Scientist: The target is a bacterial alpha/beta hydrolase, and the sequence may be just one domain of it.
Target sequence: MAGEPRLETTVHVAGGSFGGDGPDSLRNPALYIGGDEDFATANMERDYTNTDVPVWFNVLDDTDHIYATRNGRHLITAWLRWHLADEEFRRTEDFLSPDCTFCGLGEVRHKNW
Starting nanobody: QVQLQESGGGLVQAGGSLRLSCKASGITLSDLLVTWYRQAPGKERELVALIFDDDLALTVDSVKGRFTISRDNVQNTVYLEMNNLKPEDTAVYYCNAIDLRYFEDYWGQGTQVTVSS

Predicted structure:
């Protein structure tokens, strides 16, 4: 199997990853999505704490391991449009402003922006 | 067994068009992130286009305006329509599907695209 190419961002959902770099070797902005009812979230919180790249993390309300991708679908879409499709308005409107679109889905934290 | 099969590659003159298909069996593509990559001789495999959910379809800058990714859920197939092809588009094109919940990914065997000047 050919290796996954390295992309300009990574997405980490319920312990899985997309974008090439794993949590221990991040070089680009990273999105983390966990569920508040998911055992994997503790590992993702540790990975978040130890990273020094720009990172945005949401622990989604009422979400277990199985439903994290589904409940985070629009969040994942907006993130990929920001970083891979160059939709730069999403930086402020969807993620980093105080009243951002995705700030209400659960417990949000971010750093290094 | 899950299988992805690419088809639609071939030899074409510069300025021509091709439509690549990635047909899946054993898995439903509409639930997955599906990506086209390409690899030219001597180069690393690179992203070309991806499709996720009903409202994300994107292409990288080098092919923007020339390539379009789409999905047919009835046929369980993702397409890459390539127009105005250039010699630098010559590569083996690979389809990848990934389930972000379980870190399972699947790859096709690739289809050769050769663009002559």
């Amino acid at each position: 199997m050919a290796g996954e190419p390295r992309l300009e961002t990574t997405v980490h959902v319920a312990g899985g990853s997309f974008g090439g770099d794993g949590p221990d070797s991040l070089r680009n902005p990273a999105l983390y999505i966990g569920g508040d009812e998911d055992f994997a979230t503790a590992n993702m919180e540790r990975d978040y704490t130890n990273t020094d790249v720009p990172v945005w993390f949401n622990v989604l309300d009422d979400t277990d391991h199985i439903y994290a991708t589904r409940n985070g679908r629009h969040l994942i879409t907006a993130w990929l449009r920001w970083h891979l499709a160059d939709e730069e308005f999403r930086r402020t409107e969807d993620f980093l402003s105080p009243d951002c679109t995705f700030c209400g889905l659960g417990e949000v934290r971010h750093k290094n922006w | 067994q899950v299988q992805l099969q690419e088809s639609g590659g071939g030899l074409v003159q510069a300025g021509g068009s091709l439509r690549l298909s990635c047909k899946a069996s054993g898995i439903t593509l509409s639930d997955l992130l599906v990506t086209w990559y390409r690899q030219a001789p001597g180069k690393e495999r690179e992203l070309v286009a991806l499709i996720f959910d009903d409202d994300l379809a994107l292409t990288v800058d080098s092919v923007k305006g020339r390539f379009t990714i789409s999905r047919d859920n009835v046929q369980n197939t993702v397409y890459l329509e390539m127009n105005n092809l250039k010699p630098e588009d010559t590569a083996v094109y690979y389809c990848n599907a990934i389930d972000l919940r379980y870190f399972e990914d699947y790859w096709g065997q690739g289809t050769q695209v050769t663009v002559s000047s």
Everything said here about structure or binding is a structure prediction model's reasonable guess, not a measurement. The first trial makes one substitution in CDR2, D53E. How does it do?

Colleague: It is predicted to be strongly deleterious, so the starting sequence remains the working design. Counting residues sequentially along each chain, the binder's D53 packs on the target's R73 and forms a salt bridge with it. With E53, the model no longer places the binder reliably. The charge is unchanged, so the likely problem is glutamate's longer side chain.

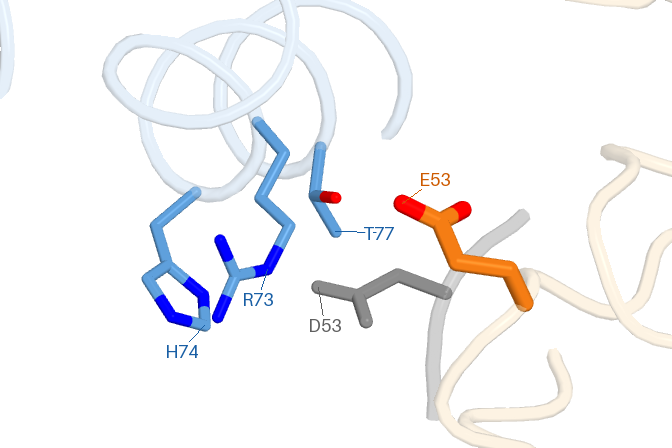
D53E in close-up, with the old side chain gray, the new one orange and the target's R73, H74 and T77 blue. Each close-up shows one of several predicted models, with close polar atoms joined by dashes; the text counts only contacts that most of the models share.

Scientist: The next trial pairs L56P in CDR2 with D105G in CDR3. What happens?

Colleague: The pair comes out behind in the prediction, and neither substitution is kept. L56 packs on the target's T77, L80 and R81. P56 loses that packing and keeps only a backbone H-bond to R81, while the whole pose shifts. Position 105 has no steady contact before or after. Proline's smaller side chain probably covers less of the target, though the pairing leaves the blame unproven.

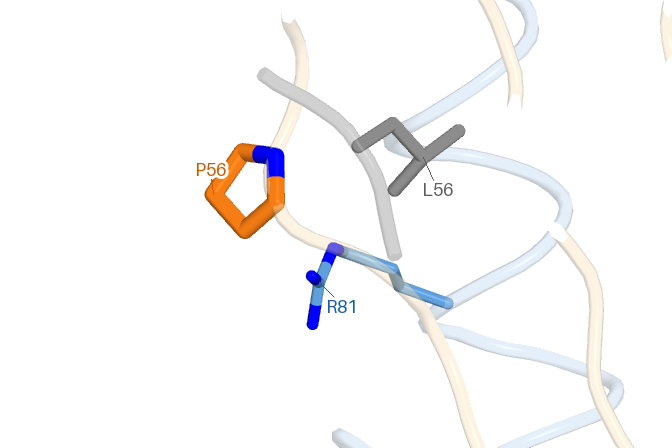
L56P near the target's R81, with the old binder laid onto the new pose.

Scientist: Now L33K in CDR1, together with D105N. Better or worse?

Colleague: Much worse in the prediction, and the working design stays as it is. L33 packs on the target's F18, and the double variant has no dependable pose. A plausible reason is that K33 puts a charge where a greasy side chain had met an aromatic ring. D105N isn't tested separately.

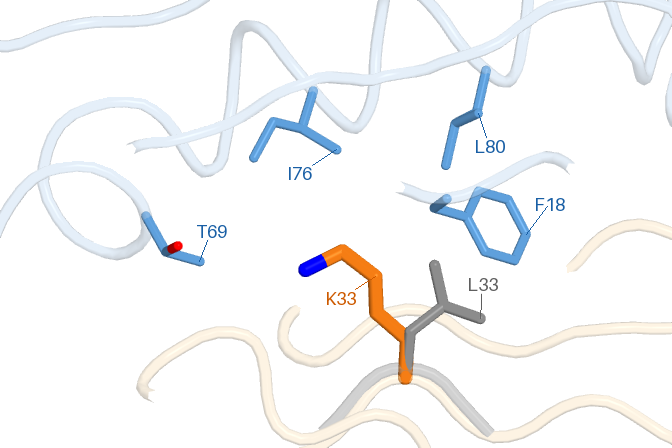
L33K laid onto the earlier design's pose, with the target's F18, T69, I76 and L80.

Scientist: What if position 33 stays greasy? This trial combines L33V with D53T.

Colleague: That is also predicted to be strongly deleterious, so both residues revert. The model again finds no trustworthy placement. V33 is smaller than leucine and may reach F18 less well, while T53 has no charge with which to keep the salt bridge to the target's R73. The trial can't separate the two effects.

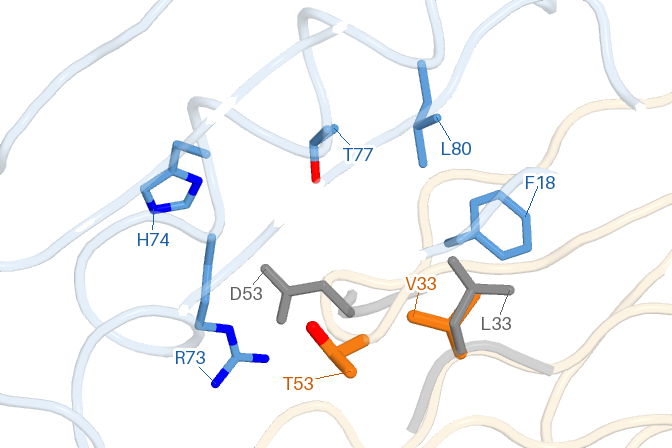
D53T and L33V laid onto the earlier design's pose, with the target's F18, R73, H74, T77 and L80.

Scientist: The next trial returns to position 105 with a single substitution, D105V.

Colleague: It is predicted to be beneficial, and V105 joins the working design. Neither D105 nor V105 touches the target steadily. The changes are in its neighbors: the binder's L100 now packs on the target's S17, and W107 on E4. Losing a negative charge in the neighborhood of acidic E4 may help, but the contacts don't settle it.

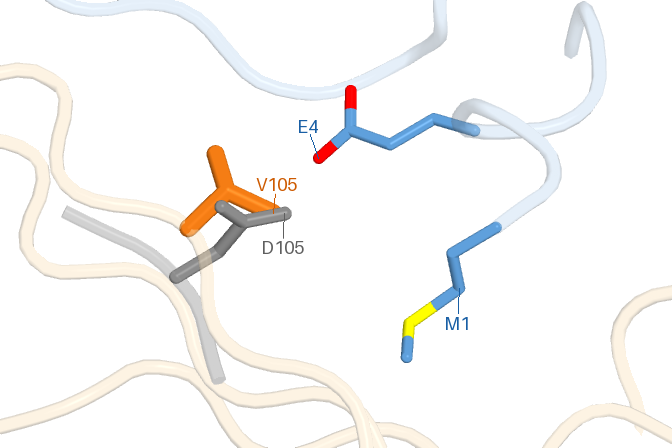
D105V in close-up, with the target's M1 and E4.

Scientist: With V105 in place, the next trial makes two changes, F52L in CDR2 and I98R in CDR3.

Colleague: Together they fall far behind, and the working design keeps F52 and I98. F52 packs on the target's T69, R73 and I76, and I98 on F18. The model can't place the double variant with any confidence. R98 swaps a compact greasy side chain for a long charged one, which may suit F18 poorly, but F52L could contribute too.

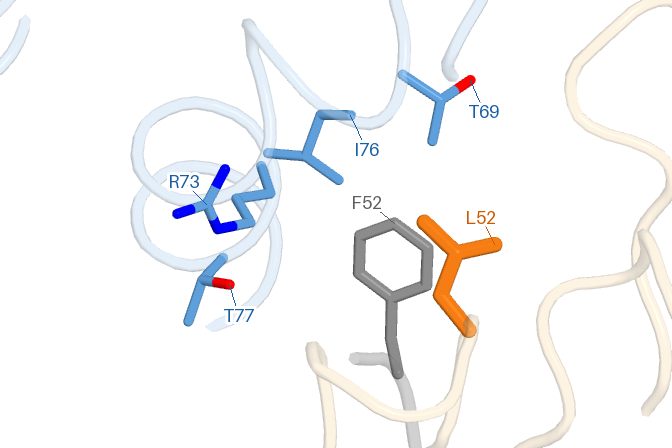
F52L in close-up, with the target's T69, R73, I76 and T77.

Scientist: And a gentler change at 98, I98L by itself?

Colleague: It is predicted to be deleterious, though less drastically, and I98 stays. L98 still packs on the target's F18. Around it, however, the binder's L50 loses F18, F52 loses T69, and L100 trades away V13 while F103 gains it. The binder's R101 also ends up near the target's R70, and that pairing of like charges may be part of the cost.

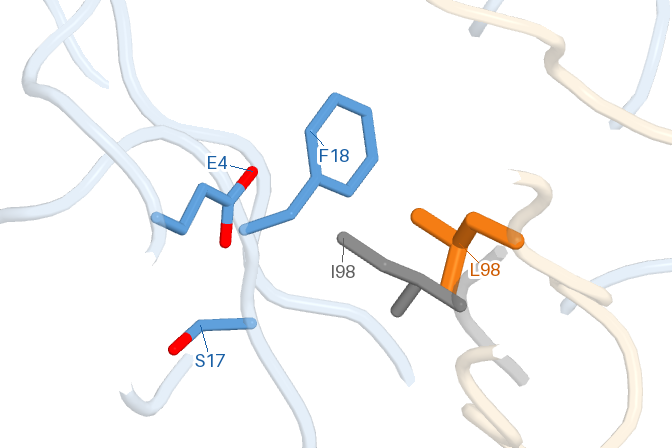
I98L in close-up, with the target's E4, S17 and F18.

Scientist: R101 is replaced in this trial: R101M, with L50Y in CDR2.

Colleague: The outcome is strongly deleterious in the prediction, and nothing carries forward. L50 packs on the target's F18, while R101 has only marginal contact with A14, H65, I66 and T69. The variant gets no reliable pose. Tyrosine's extra bulk at 50 is one possible cause, but M101 can't be ruled out.

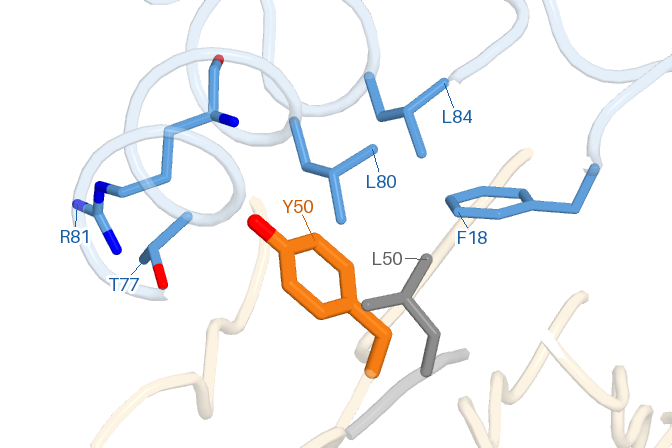
L50Y in close-up, with the target's F18, T77, L80, R81 and L84.

Scientist: Next, I98L comes back, this time with R101N.

Colleague: This pair comes out ahead in the prediction, so L98 and N101 both enter the working design. L98 packs on F18, as I98 did. N101's side chain H-bonds to the backbone of the target's I66 and T69 and to T69's side chain, and its own backbone H-bonds to H65. Since I98L alone came out behind, N101 probably matters here, its small polar side chain replacing a long charged one. R101N hasn't been tried alone, though.

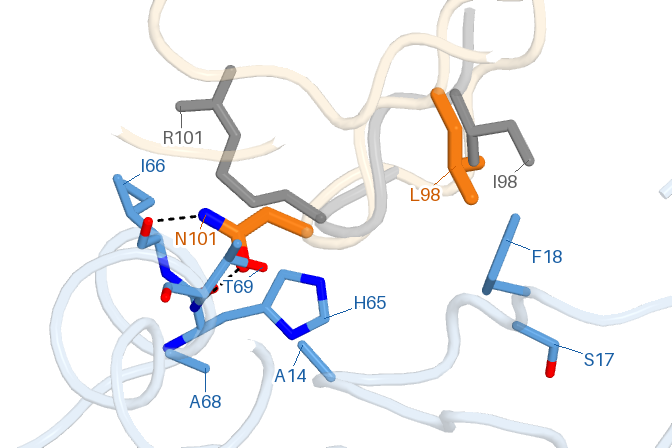
R101N and I98L in close-up, with the target's A14, S17, F18, H65, I66, A68 and T69.

Scientist: Back to CDR2 on that new background, with F52I and D55E together.

Colleague: They are predicted to be strongly deleterious, and the working design is unchanged. E55 looks good locally: it keeps the backbone H-bond to the target's R81 and adds H-bonds to H74 and T77. But I52 has only slight contact with R73 and T77, where F52 had packed on T69, R73 and I76. The pose shifts, and the binder's L50 loses F18. Losing the broad aromatic ring may outweigh E55's gains.

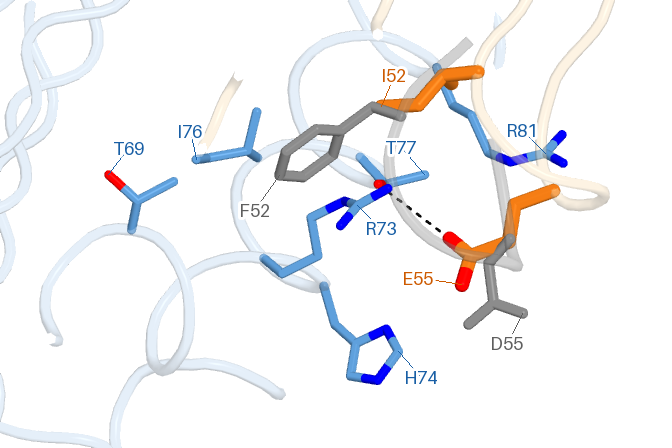
D55E and F52I in close-up, with the target's T69, R73, H74, I76, T77 and R81.

Scientist: What about L32A in CDR1 with L56M?

Colleague: The pair comes out behind, so both leucines stay. Position 32 has no steady contact either way. M56 packs on the target's R81 and A85, giving up T77 and L80. The pose shifts too: the binder's D31 gains a salt bridge with R73, but L50 loses F18 and F52 loses T69 and R73. The new salt bridge doesn't seem to repay the lost packing.

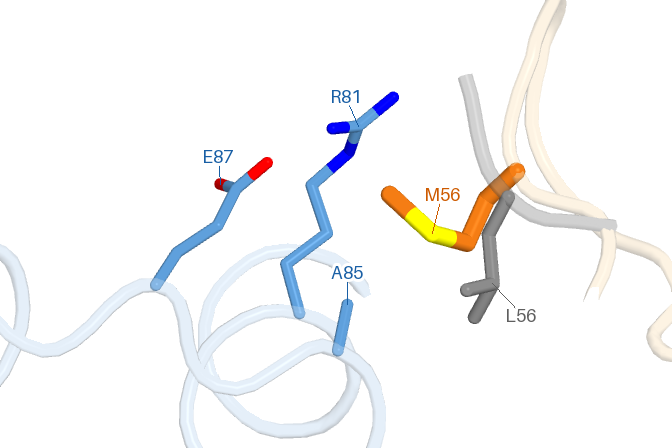
L56M near the target's R81, A85 and E87, with the old binder laid onto the new pose.

Scientist: CDR3 again, with L98N and F103Y in one trial.

Colleague: That is predicted to be beneficial, and N98 and Y103 become part of the working design. N98 still packs on the target's F18, and its side chain now H-bonds to E4 and to the backbone of S17. F103 had packed on M1, G16 and S17. Y103 packs on A14, G15, G16 and H65, and its side chain H-bonds to A14's backbone. Both residues add polar groups that find partners, which may explain the gain, but their shares can't be separated.

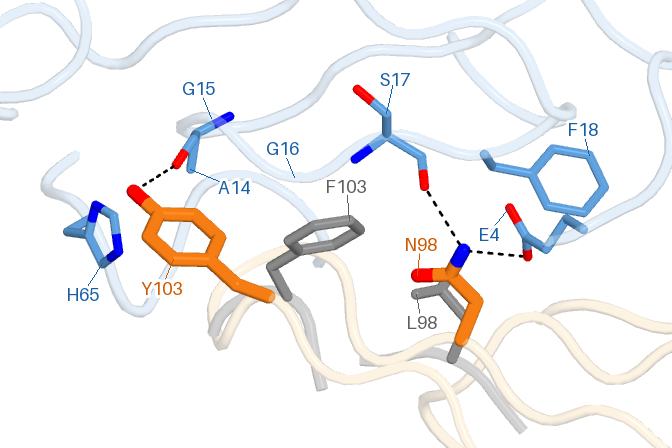
F103Y and L98N in close-up, with the target's E4, A14, G15, G16, S17, F18 and H65.

Scientist: F52L now gets a trial of its own.

Colleague: Alone, it is predicted to be deleterious, and F52 stays. L52 still packs on the target's T69, R73 and I76, so the contact list at 52 doesn't explain the drop. Nearby, the binder's L56 loses L80 and R81, although L58 picks up both. Leucine lacks the broad, flat ring, and that may be the difference.

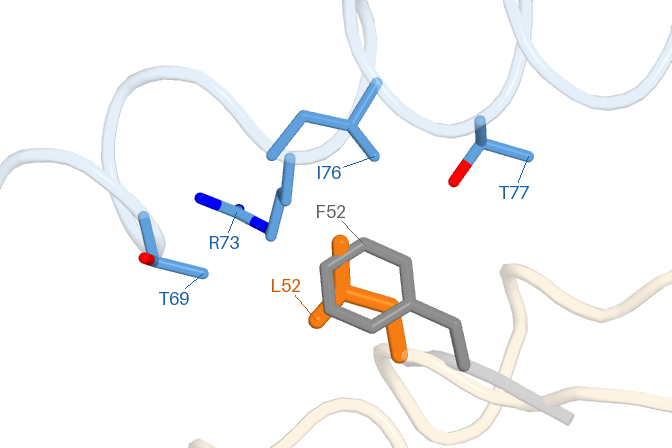
F52L in close-up, with the target's T69, R73, I76 and T77.

Scientist: Then D53S together with N101Y?

Colleague: Far behind in the prediction, and neither is kept. The working design has D53's salt bridge to the target's R73 and N101's H-bonds to H65, I66 and T69. The variant has no pose worth trusting. S53 can't supply the charge and Y101 is much bulkier than asparagine, so either could be at fault.

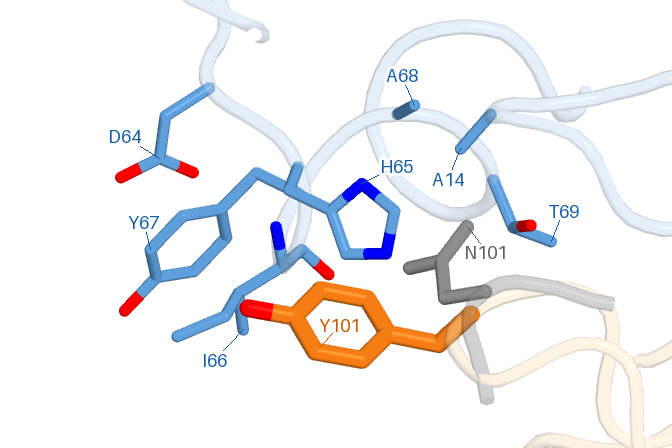
N101Y laid onto the earlier design's pose, with the target's A14, D64, H65, I66, Y67, A68 and T69.

Scientist: This trial brings F52L back alongside L100R in CDR3.

Colleague: The pair is predicted to be strongly deleterious, so the working design holds. L100 packs on the target's V13, G16, S17 and F18. With both substitutions, the model loses its confident placement. F52L alone kept a pose and cost less, so R100 probably does added harm by bringing a charge into a largely greasy contact.

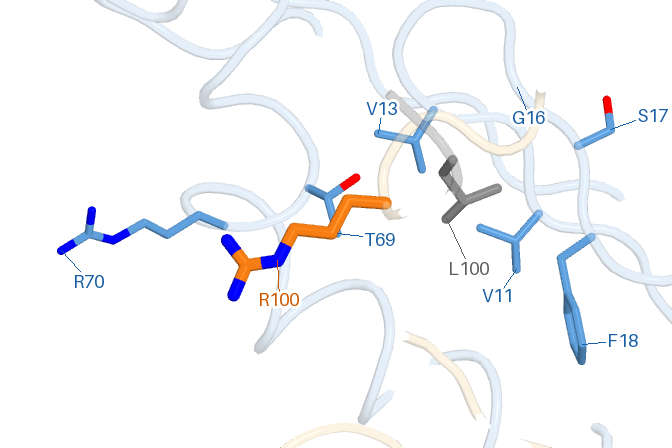
L100R laid onto the earlier design's pose, with the target's V11, V13, G16, S17, F18, T69 and R70.

Scientist: If a ring matters at 52, does F52Y work?

Colleague: It comes out behind in the prediction, and F52 stays. Y52 packs on the target's R73 and I76 but loses T69. Elsewhere, the binder's R45 loses its H-bond to G3's backbone, and N101 its backbone H-bond to H65. A ring alone isn't enough, it seems; the added polar hydroxyl may be poorly accommodated.

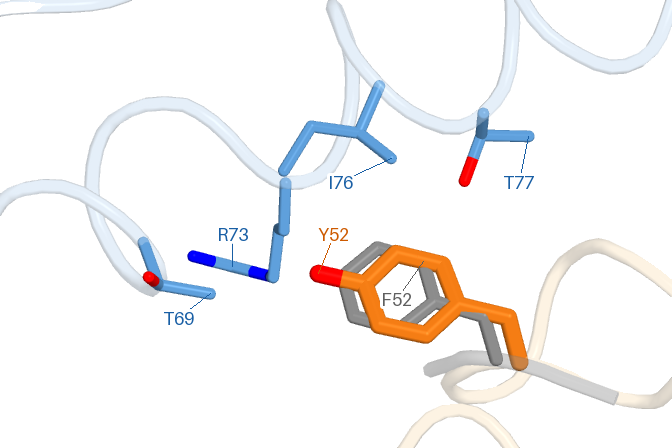
F52Y in close-up, with the target's T69, R73, I76 and T77.

Scientist: N101F with Y102N is next.

Colleague: That is strongly deleterious in the prediction, and both revert. F101 packs on the target's T69 but has none of N101's H-bonds to H65, I66 and T69. Y102 had only a faint contact with I66, and N102 has nothing steady. The likeliest reason is that phenylalanine's side chain can't H-bond, though Y102N remains a confounder.

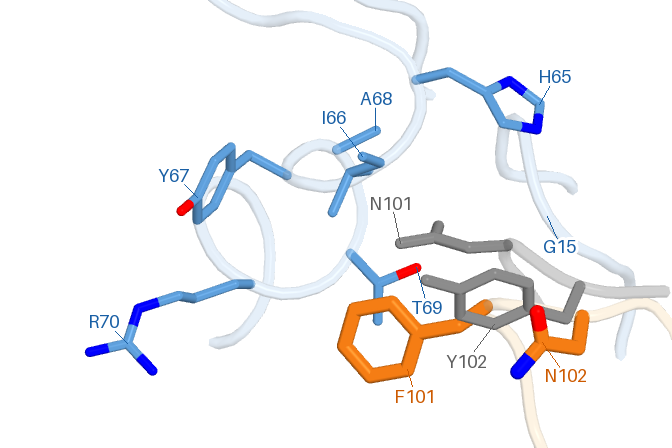
N101F and Y102N in close-up, with the target's G15, H65, I66, Y67, A68, T69 and R70.

Scientist: And L56Y with Y103S?

Colleague: They fall far behind, and the working design stands. Y56 packs on the target's H74 and T77, giving up L80 and R81. S103 keeps one side-chain H-bond, to G15's backbone, but loses Y103's packing on A14, G15, G16 and H65. Serine is probably too small to replace that ring, though L56Y may share the blame.

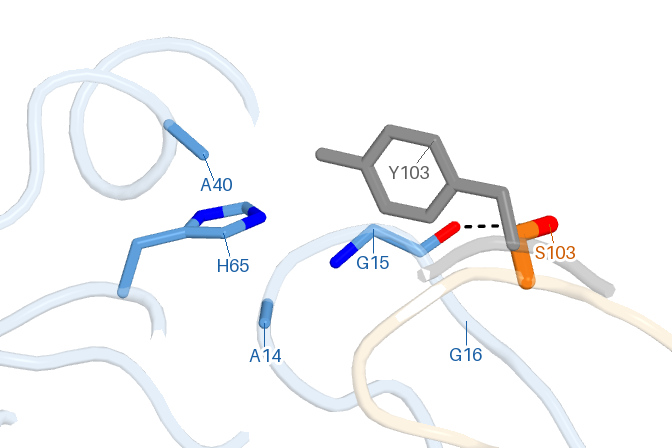
Y103S in close-up, with the target's A14, G15, G16, A40 and H65.

Scientist: So which design is the overall best?

Colleague: The working design from the L98N and F103Y trial. It differs from the start by I98N, R101N, F103Y and D105V, and is predicted to be far better than it.
Final nanobody: QVQLQESGGGLVQAGGSLRLSCKASGITLSDLLVTWYRQAPGKERELVALIFDDDLALTVDSVKGRFTISRDNVQNTVYLEMNNLKPEDTAVYYCNANDLNYYEVYWGQGTQVTVSS

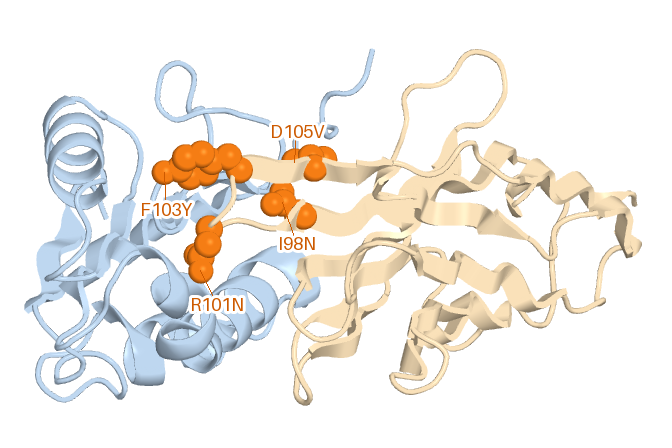
The whole final complex, with the target pale blue, the binder pale orange and the side chains that differ from the start shown as orange spheres.

Scientist: What does this target want from a binder?

Colleague: The predictions favor a greasy CDR2 surface with one precise charge. At 52 they favor phenylalanine: leucine and tyrosine each come out behind alone, and isoleucine does in a pair. At 53 they favor aspartate facing the target's R73. Glutamate fails alone, and serine and threonine fail in pairs.

Leucine is favored at 33, 50 and 100, around the target's F18, and at 56, against T77, L80 and R81. The evidence there is softer, because every replacement was tried alongside another substitution. Charge at 33 or 100 looks especially risky.

The rest of CDR3 rewards polar side chains that find partners while keeping their packing. Asparagine at 98 reaches E4 and S17, asparagine at 101 reaches H65, I66 and T69, and tyrosine at 103 covers A14 to G16 and H65. Those gains came in pairs, so their individual shares are unknown. At 105, valine is favored over aspartate on its own evidence, and in the final design it packs on E4.

What to avoid, on these predictions, is a long charged side chain at 98, bulky aromatics at 101, a small serine at 103, and any swap that matches charge or greasiness but ignores size and shape.